The surface covered by the nanobody was helical, with leucines and aromatic side chains set among polar and charged ones. It belonged to a DUF982 domain-containing protein from Nitrobacteraceae. Every structure and binding effect described here was a computed estimate, and none was measured.

Target sequence: MGQMQRFEETEASTFTPVSLGYRQMASSLGKKASMSSDPREIRDLLDLAKSWLLLAENEELMASEARSMSARF

Starting nanobody (VHH): QVQLVESGGGLVQAGGSLRLSCAASGYTDSARFAGWFRQAPGKEREGVAAMVSGGTSRLYADSVKGRFTISRDKGKNTVYLQMDSLKPEDTATYYCAALIRNPNGSNSFHWGQGTQVTVSS

Here is the predicted structure of the unmutated complex.
Amino acid sequence: MGQMQRFEETEASTFTPVSLGYRQMASSLGKKASMSSDPREIRDLLDLAKSWLLLAENEELMASEARSMSARF
Amino acid sequence: QVQLVESGGGLVQAGGSLRLSCAASGYTDSARFAGWFRQAPGKEREGVAAMVSGGTSRLYADSVKGRFTISRDKGKNTVYLQMDSLKPEDTATYYCAALIRNPNGSNSFHWGQGTQVTVSS
């Protein structure tokens, strides 16, 4: 594999359109938390962001396993 | 064991409204997250709306902000998605999901089987 995508395209991790969407949701929540002055709201937003990241990681794990099988061709 | 069941889907004209329900059974006090997702034919599954247990904060996809509202029933095994000003682009199978903390300390996501929403022009 040659370039960033390339170098971006290590064999260790596979982002998908679904998982990137989940990561965008988490990013939006982090941004919203940084603009809040309410500690309870900040905690809620960060907990929600963590849940979106867990979803993204699960999708990426499943995709990485599927890609590993395909790459054996 | 946690089971999630969606209801409230159907056929509606553009501009109309629907209210989706997601009823949970099992470990309701263990749910940390509840969310609505959708998948249209030929498209990737996407997040629509979400909230955390016990919190007041909500998240919405940009495409539904101002039109959709996620909420919970007090006491509360049921999460709702109120969908107003529906557009044909909202046509999809809608799924609810919850993050559950299992008795062994691990986390798992649970998904409903989906309810169809069809918005005719």
């Amino acid at each position: 594999m040659g370039q960033m995508q390339r170098f971006e395209e290590t064999e260790a991790s596979t982002f998908t359109p679904v998982s990137l969407g989940y990561r965008q949701m988490a990013s939006s929540l982090g941004k919203k938390a940084s603009m809040s002055s309410d500690p309870r709201e900040i905690r809620d937003l960060l907990d929600l962001a963590k849940s979106w990241l867990l979803l993204a990681e699960n999708e990426e794990l499943m995709a990485s396993e599927a890609r590993s099988m395909s790459a054996r061709f | 064991q946690v089971q999630l069941v969606e209801s409230g889907g159907g056929l509606v004209q553009a501009g109309g409204s629907l209210r989706l329900s997601c009823a949970a059974s099992g470990y309701t006090d263990s749910a940390r997250f509840a969310g609505w997702f959708r998948q249209a034919p030929g498209k990737e599954r996407e997040g629509v709306a979400a909230m955390v247990s016990g919190g007041t904060s909500r998240l919405y996809a940009d495409s539904v902000k101002g039109r959709f509202t996620i909420s919970r029933d007090k006491g509360k095994n049921t999460v709702y998605l109120q969908m107003d000003s529906l557009k044909p682009e909202d046509t999809a199978t809608y799924y609810c999901a919850a993050l559950i903390r299992n008795p062994n300390g691990s986390n798992s996501f649970h998904w409903g089987q989906g309810t169809q929403v069809t918005v005719s022009s």

Residues are numbered sequentially along each chain, not by an antibody scheme. Every replacement was made in the binder and compared with the baseline, the best design up to that point. The first baseline was the starting nanobody, whose position on the target could not be modelled reliably.

## Mutant 1: N107->Y

Binder N107, in CDR3, had no dependable contacts. As a result of N107->Y, predicted affinity was lost. The binding mode remained uncertain, so no contact could explain the decline.

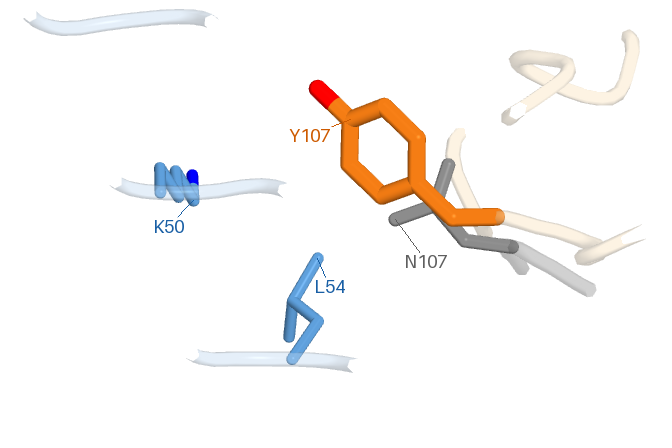
N107->Y near target K50 and L54, with the old side chain gray, the new one orange and target residues blue. Throughout, dashed lines are the polar contacts of just the one model drawn; the description keeps to bonds found in a majority of the models.

## Mutant 2: M51->F

Binder M51, in CDR2, had no known partner. The complex with the M51->F variant was predicted to be less tight than the baseline. A rigid ring had replaced a flexible chain, but no trustworthy placement emerged to show why that mattered.

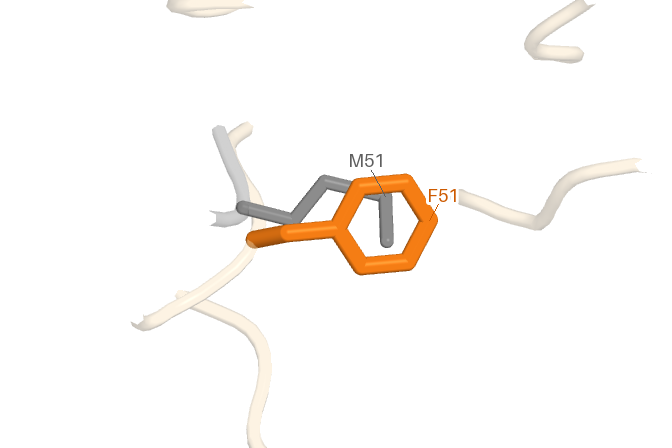
M51->F, with the old binder laid onto the new pose and no target residue close enough to draw.

## Mutant 3: T56->L

The contacts of binder T56, also in CDR2, were undefined. Swapped into the baseline, T56->L impaired modelled binding. The larger, hydrophobic side chain left the docking unresolved.

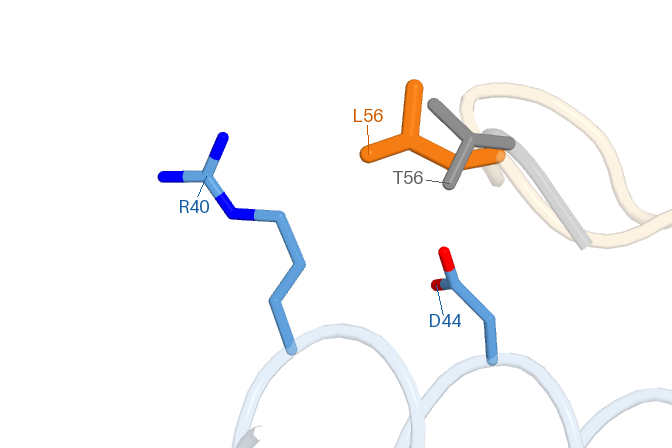
T56->L beside target R40 and D44.

## Mutant 4: S57->D

Binder S57, next along CDR2, had no assignable contacts. Variant S57->D was predicted to be affinity-lowering. It added a negative charge, whose surroundings could not be established.

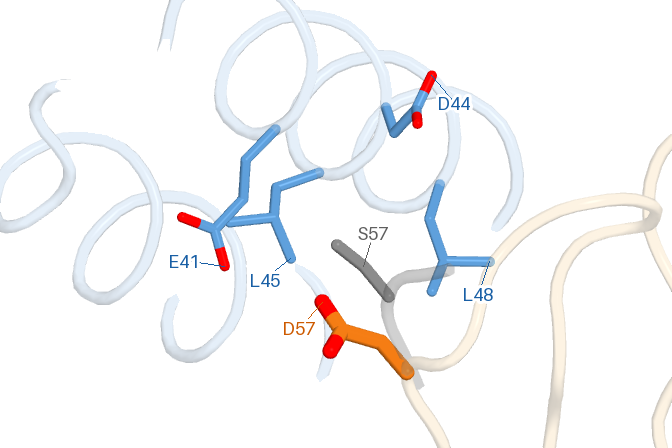
S57->D with target E41, D44, L45 and L48.

## Mutant 5: N104->R

No partner could be named for binder N104 in CDR3. When N104->R was introduced, the computed verdict for binding was impairment. The long, positive side chain brought no settled arrangement, and the cause stayed unknown.

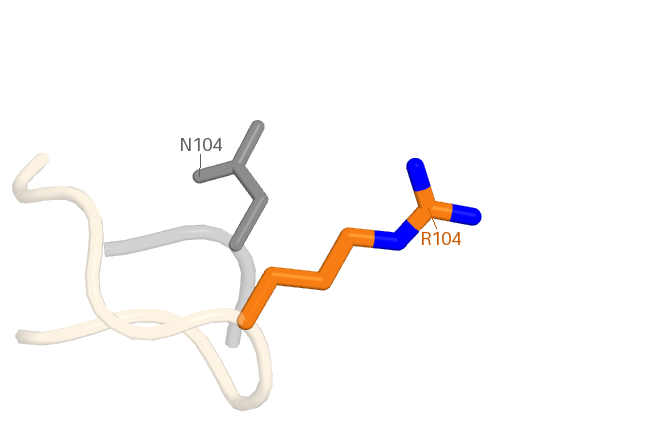
N104->R, with the old binder overlaid on the new pose and no target residue within drawing range.

## Mutant 6: T56->A

Binder T56, still without defined contacts, was shortened. The T56->A variant's affinity was estimated to be lower than the baseline's, and its placement was again unreliable. Neither a larger nor a smaller nonpolar residue had helped here.

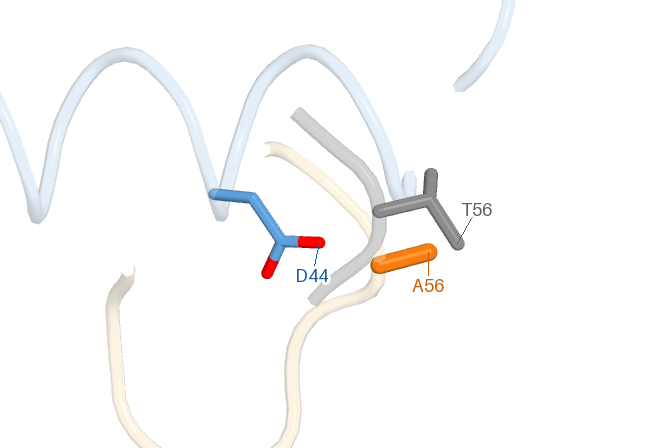
T56->A next to target D44.

## Mutant 7: L99->I

Binder L99, in CDR3, likewise lacked dependable contacts. As a result of L99->I, predicted affinity was gained, and the mutant became the baseline. The complex now took a well-defined form, with I99 resting against target S51, L54 and L55. Isoleucine is as large as leucine but branches nearer the backbone, so the gain probably came from shape, either in fitting this largely nonpolar patch or in steadying the loop.

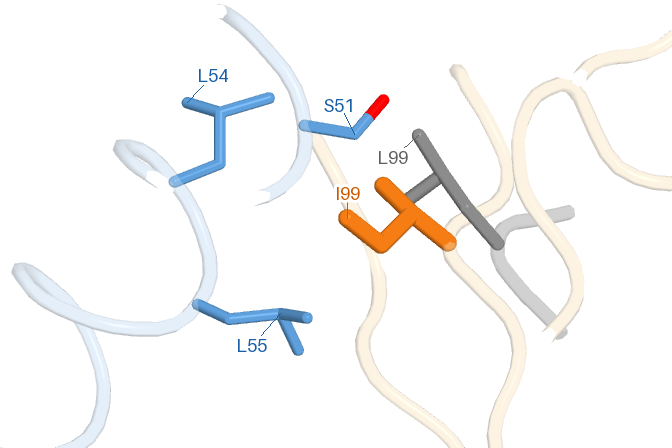
L99->I with target S51, L54 and L55.

## Mutant 8: F109->V

Binder F109, in CDR3, lay against target L54, L55 and N58. The complex with the F109->V variant was predicted to be far tighter than the baseline, and the replacement was carried forward. V109 kept L55 and N58, while binder N107 took up contact with L54. The ring may have been too bulky, with the compact valine letting the loop settle along the helix.

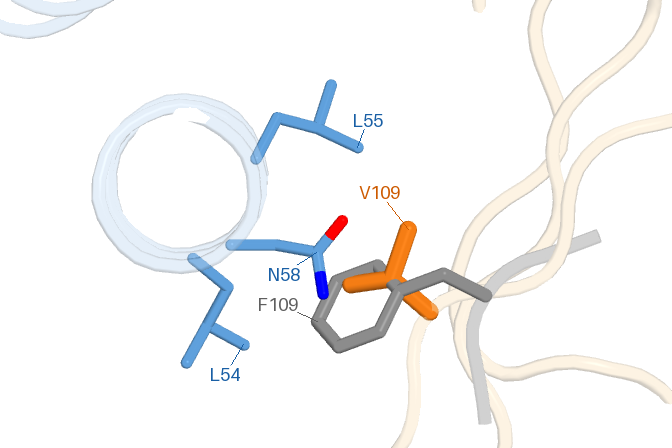
F109->V with target L54, L55 and N58.

## Mutant 9: L59->K

Binder L59, in CDR2, touched target M25, L29 and W52. Swapped into the baseline, L59->K weakened predicted binding. The lysine retained M25 and L29, exchanged W52 for L48, and hydrogen-bonded to target S28. Binder S57 gained contact with target L45 but lost its hydrogen bonds to target D44. Those lost bonds and a charge placed among hydrophobic residues presumably outweighed the gains, which included relief of a like-charge approach between binder R32 and target K50.

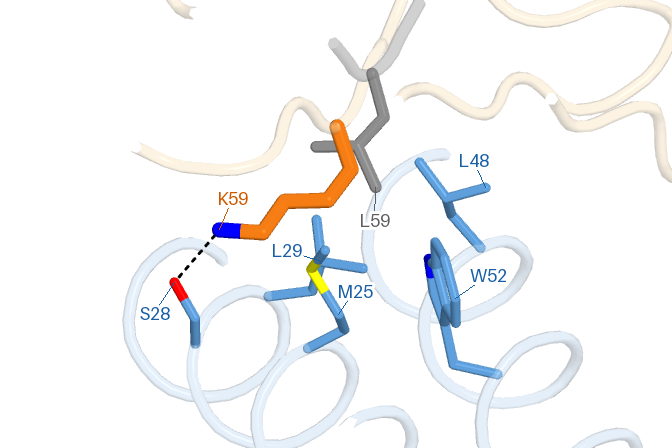
L59->K with target M25, S28, L29, L48 and W52.

## Mutant 10: S57->T

Binder S57 sat against target D44, with both backbone and side-chain hydrogen bonds. Variant S57->T was computed to be affinity-enhancing and became the baseline. T57 made the same contacts, so these did not explain the gain. Threonine keeps the hydroxyl and adds a methyl branch, which may have held the bonding geometry more firmly.

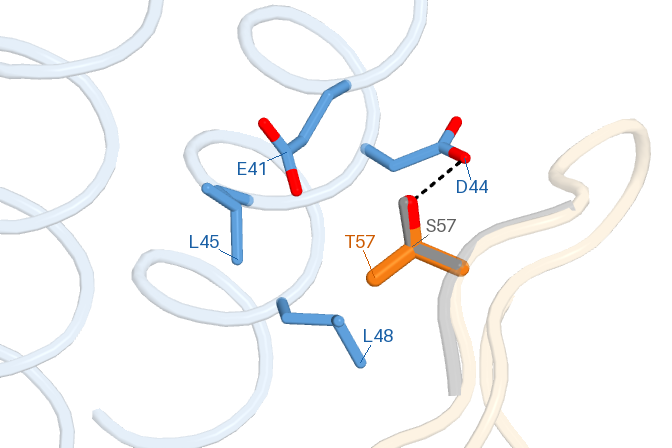
S57->T with target E41, D44, L45 and L48.

## Mutant 11: R101->Q

Binder R101, in CDR3, made no persistent contact with the target. When R101->Q was introduced, the predicted verdict was essentially no change, and the baseline stood. Glutamine found no lasting partner either, suggesting that the charge contributed little.

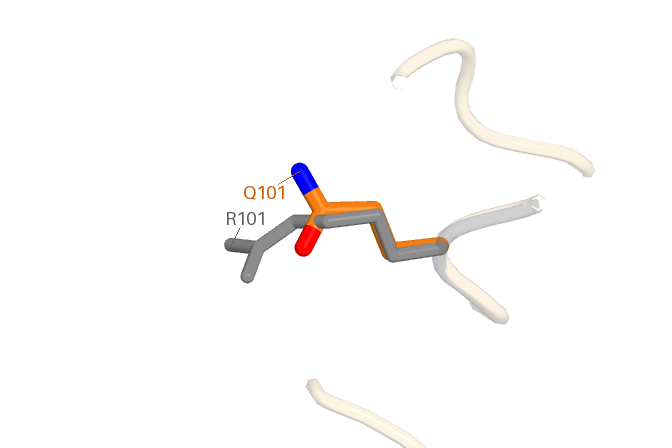
R101->Q, with no target residue near enough to show.

## Mutant 12: T56->R

Binder T56 now made a backbone hydrogen bond to target D44. The T56->R variant's affinity was estimated to be close to the baseline's, and it was not adopted. Arginine preserved that bond and leaned on target R40, bringing two positive charges together. Added contact and repulsion may have cancelled. The earlier declines with leucine and alanine, in a poorly placed binder, cautioned against treating this position as freely variable.

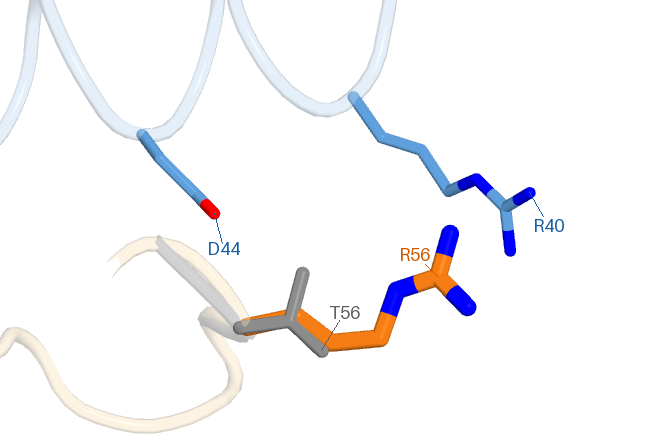
T56->R beside target R40 and D44.

## Mutant 13: N107->Y

Binder N107 touched target L54 in the current baseline. As a result of N107->Y, predicted affinity was neither appreciably gained nor lost, and asparagine stayed. Tyrosine reached target K50 as well as L54, to no evident benefit. The same replacement had been unfavorable in the starting design, so its effect apparently depended on the rest of the binder.

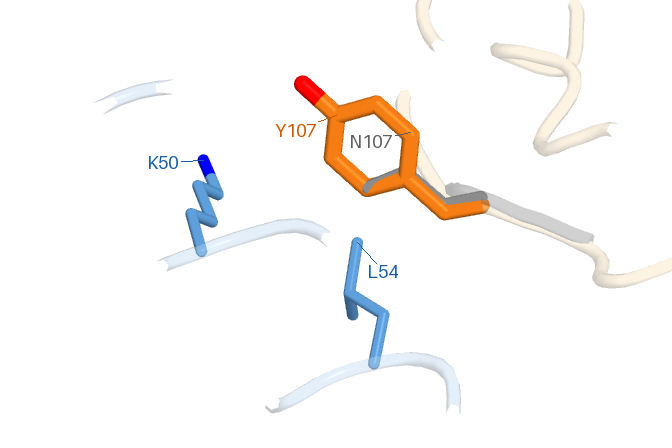
N107->Y with target K50 and L54.

## Mutant 14: F33->W

Binder F33, in CDR1, nestled against target L48, S51 and L55. The complex with the F33->W variant was predicted to be far less tight than the baseline. Tryptophan kept S51 and L55 but lost L48, and binder framework residue E44 parted from target V18. The larger ring probably fitted poorly and shifted the nanobody.

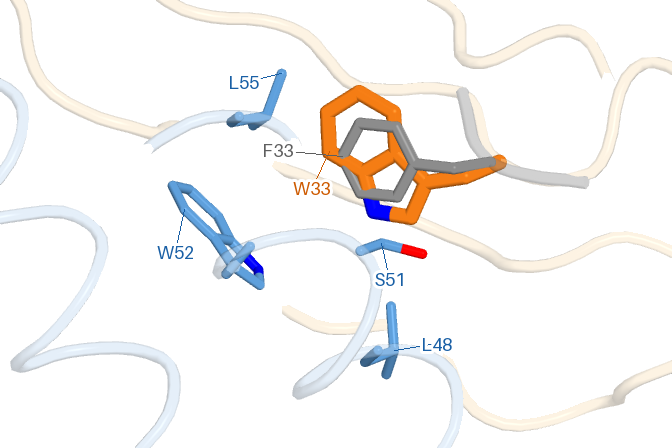
F33->W with target L48, S51, W52 and L55.

## Mutant 15: S30->G

Binder S30, in CDR1, had no stable partner on the target. Swapped into the baseline, S30->G left modelled binding about the same and was not retained. Glycine made no lasting contact either, so the serine side chain seemed dispensable.

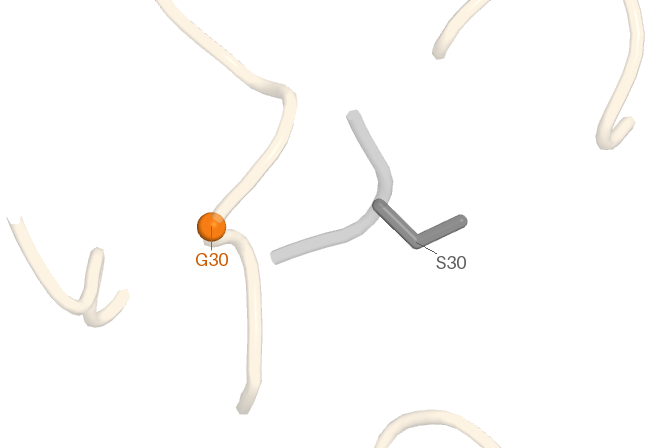
S30->G, with the old binder superposed on the new pose and no target residue close enough to draw.

## Mutant 16: F33->Q

Binder F33, with its contacts to target L48, S51 and L55, was exchanged for a polar residue. Variant F33->Q was predicted to be strongly affinity-lowering. The nanobody could no longer be placed reliably. Together with the tryptophan result, this suggested that the site needed both the hydrophobicity and the size of phenylalanine.

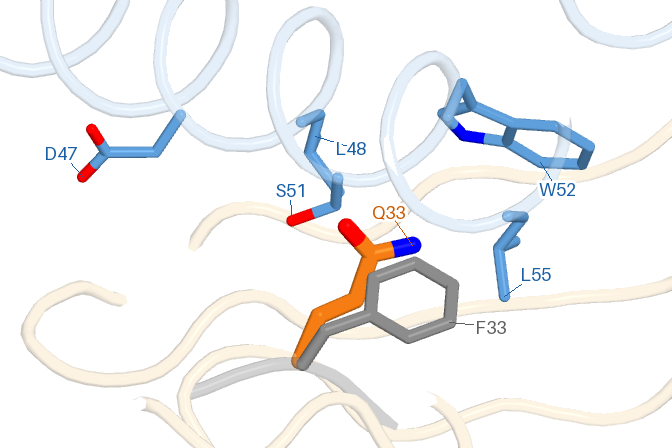
F33->Q laid onto the earlier design's pose, with target D47, L48, S51, W52 and L55.

## Mutant 17: T57->N

Binder T57 lay against target D44 and hydrogen-bonded to it through backbone and side chain. When T57->N was introduced, the computed verdict was impairment, and threonine stayed. Asparagine made the same kinds of contact, leaving the loss unexplained by them. A short, branched hydroxyl side chain may have suited this acidic spot better than serine, an amide or the like-charged aspartate tried earlier.

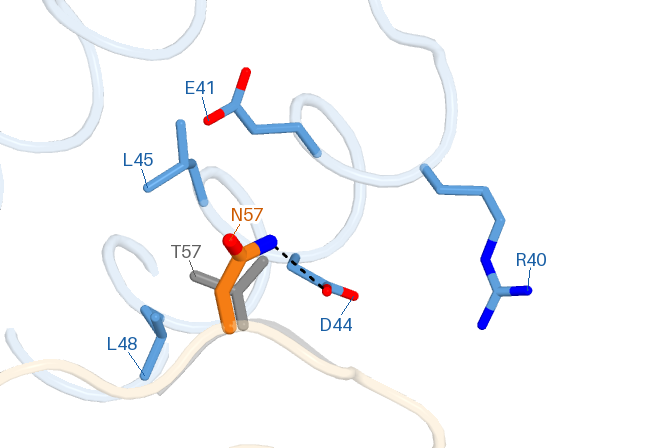
T57->N with target R40, E41, D44, L45 and L48.

## The resulting design

The best design was mutant 10, carrying S57->T/L99->I/F109->V. It had a well-defined modelled interface and was predicted to bind far better than the starting nanobody.

Final sequence: QVQLVESGGGLVQAGGSLRLSCAASGYTDSARFAGWFRQAPGKEREGVAAMVSGGTTRLYADSVKGRFTISRDKGKNTVYLQMDSLKPEDTATYYCAAIIRNPNGSNSVHWGQGTQVTVSS

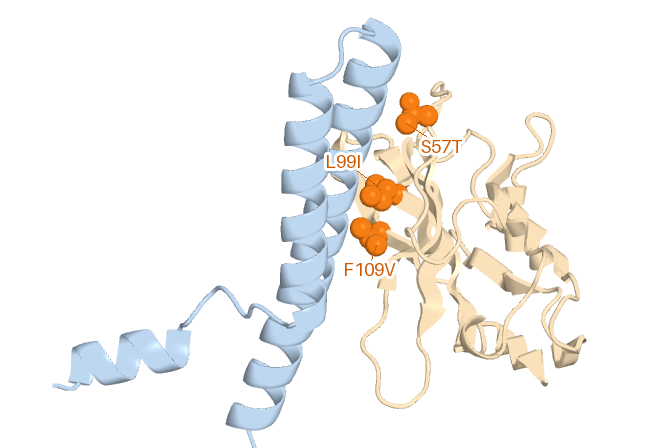
The whole final complex, with the target pale blue, the binder pale orange and the side chains that differ from the start as orange spheres.

## What the target wanted

The predictions favored closely fitted hydrophobic side chains along the target helix bearing L48, S51, L54 and L55. In the binder, that meant phenylalanine at 33, isoleucine at 99 and a small valine at 109, with N107 touching target L54. They also favored hydrogen bonds to target D44, from the backbone of binder T56 and from binder T57, where threonine did best. Binder L59, against target L29, was better left nonpolar.

Other modelled contacts were never varied, so their preferences remained untested. Binder V52 met target D44, D47 and L48. In the binder framework, F37 lay against target Y22, W52 and L55, and E44 against target P17 and V18. Binder R45 hydrogen-bonded to target Y22 and formed a salt bridge with target E59.

The predictions disfavored a larger or polar residue at binder position 33, a phenyl ring at 109, lysine at 59, and aspartate or asparagine at 57. Extra contact from long side chains at 56 and 107 brought no expected benefit, and the gains came instead from modest adjustments of size and branching.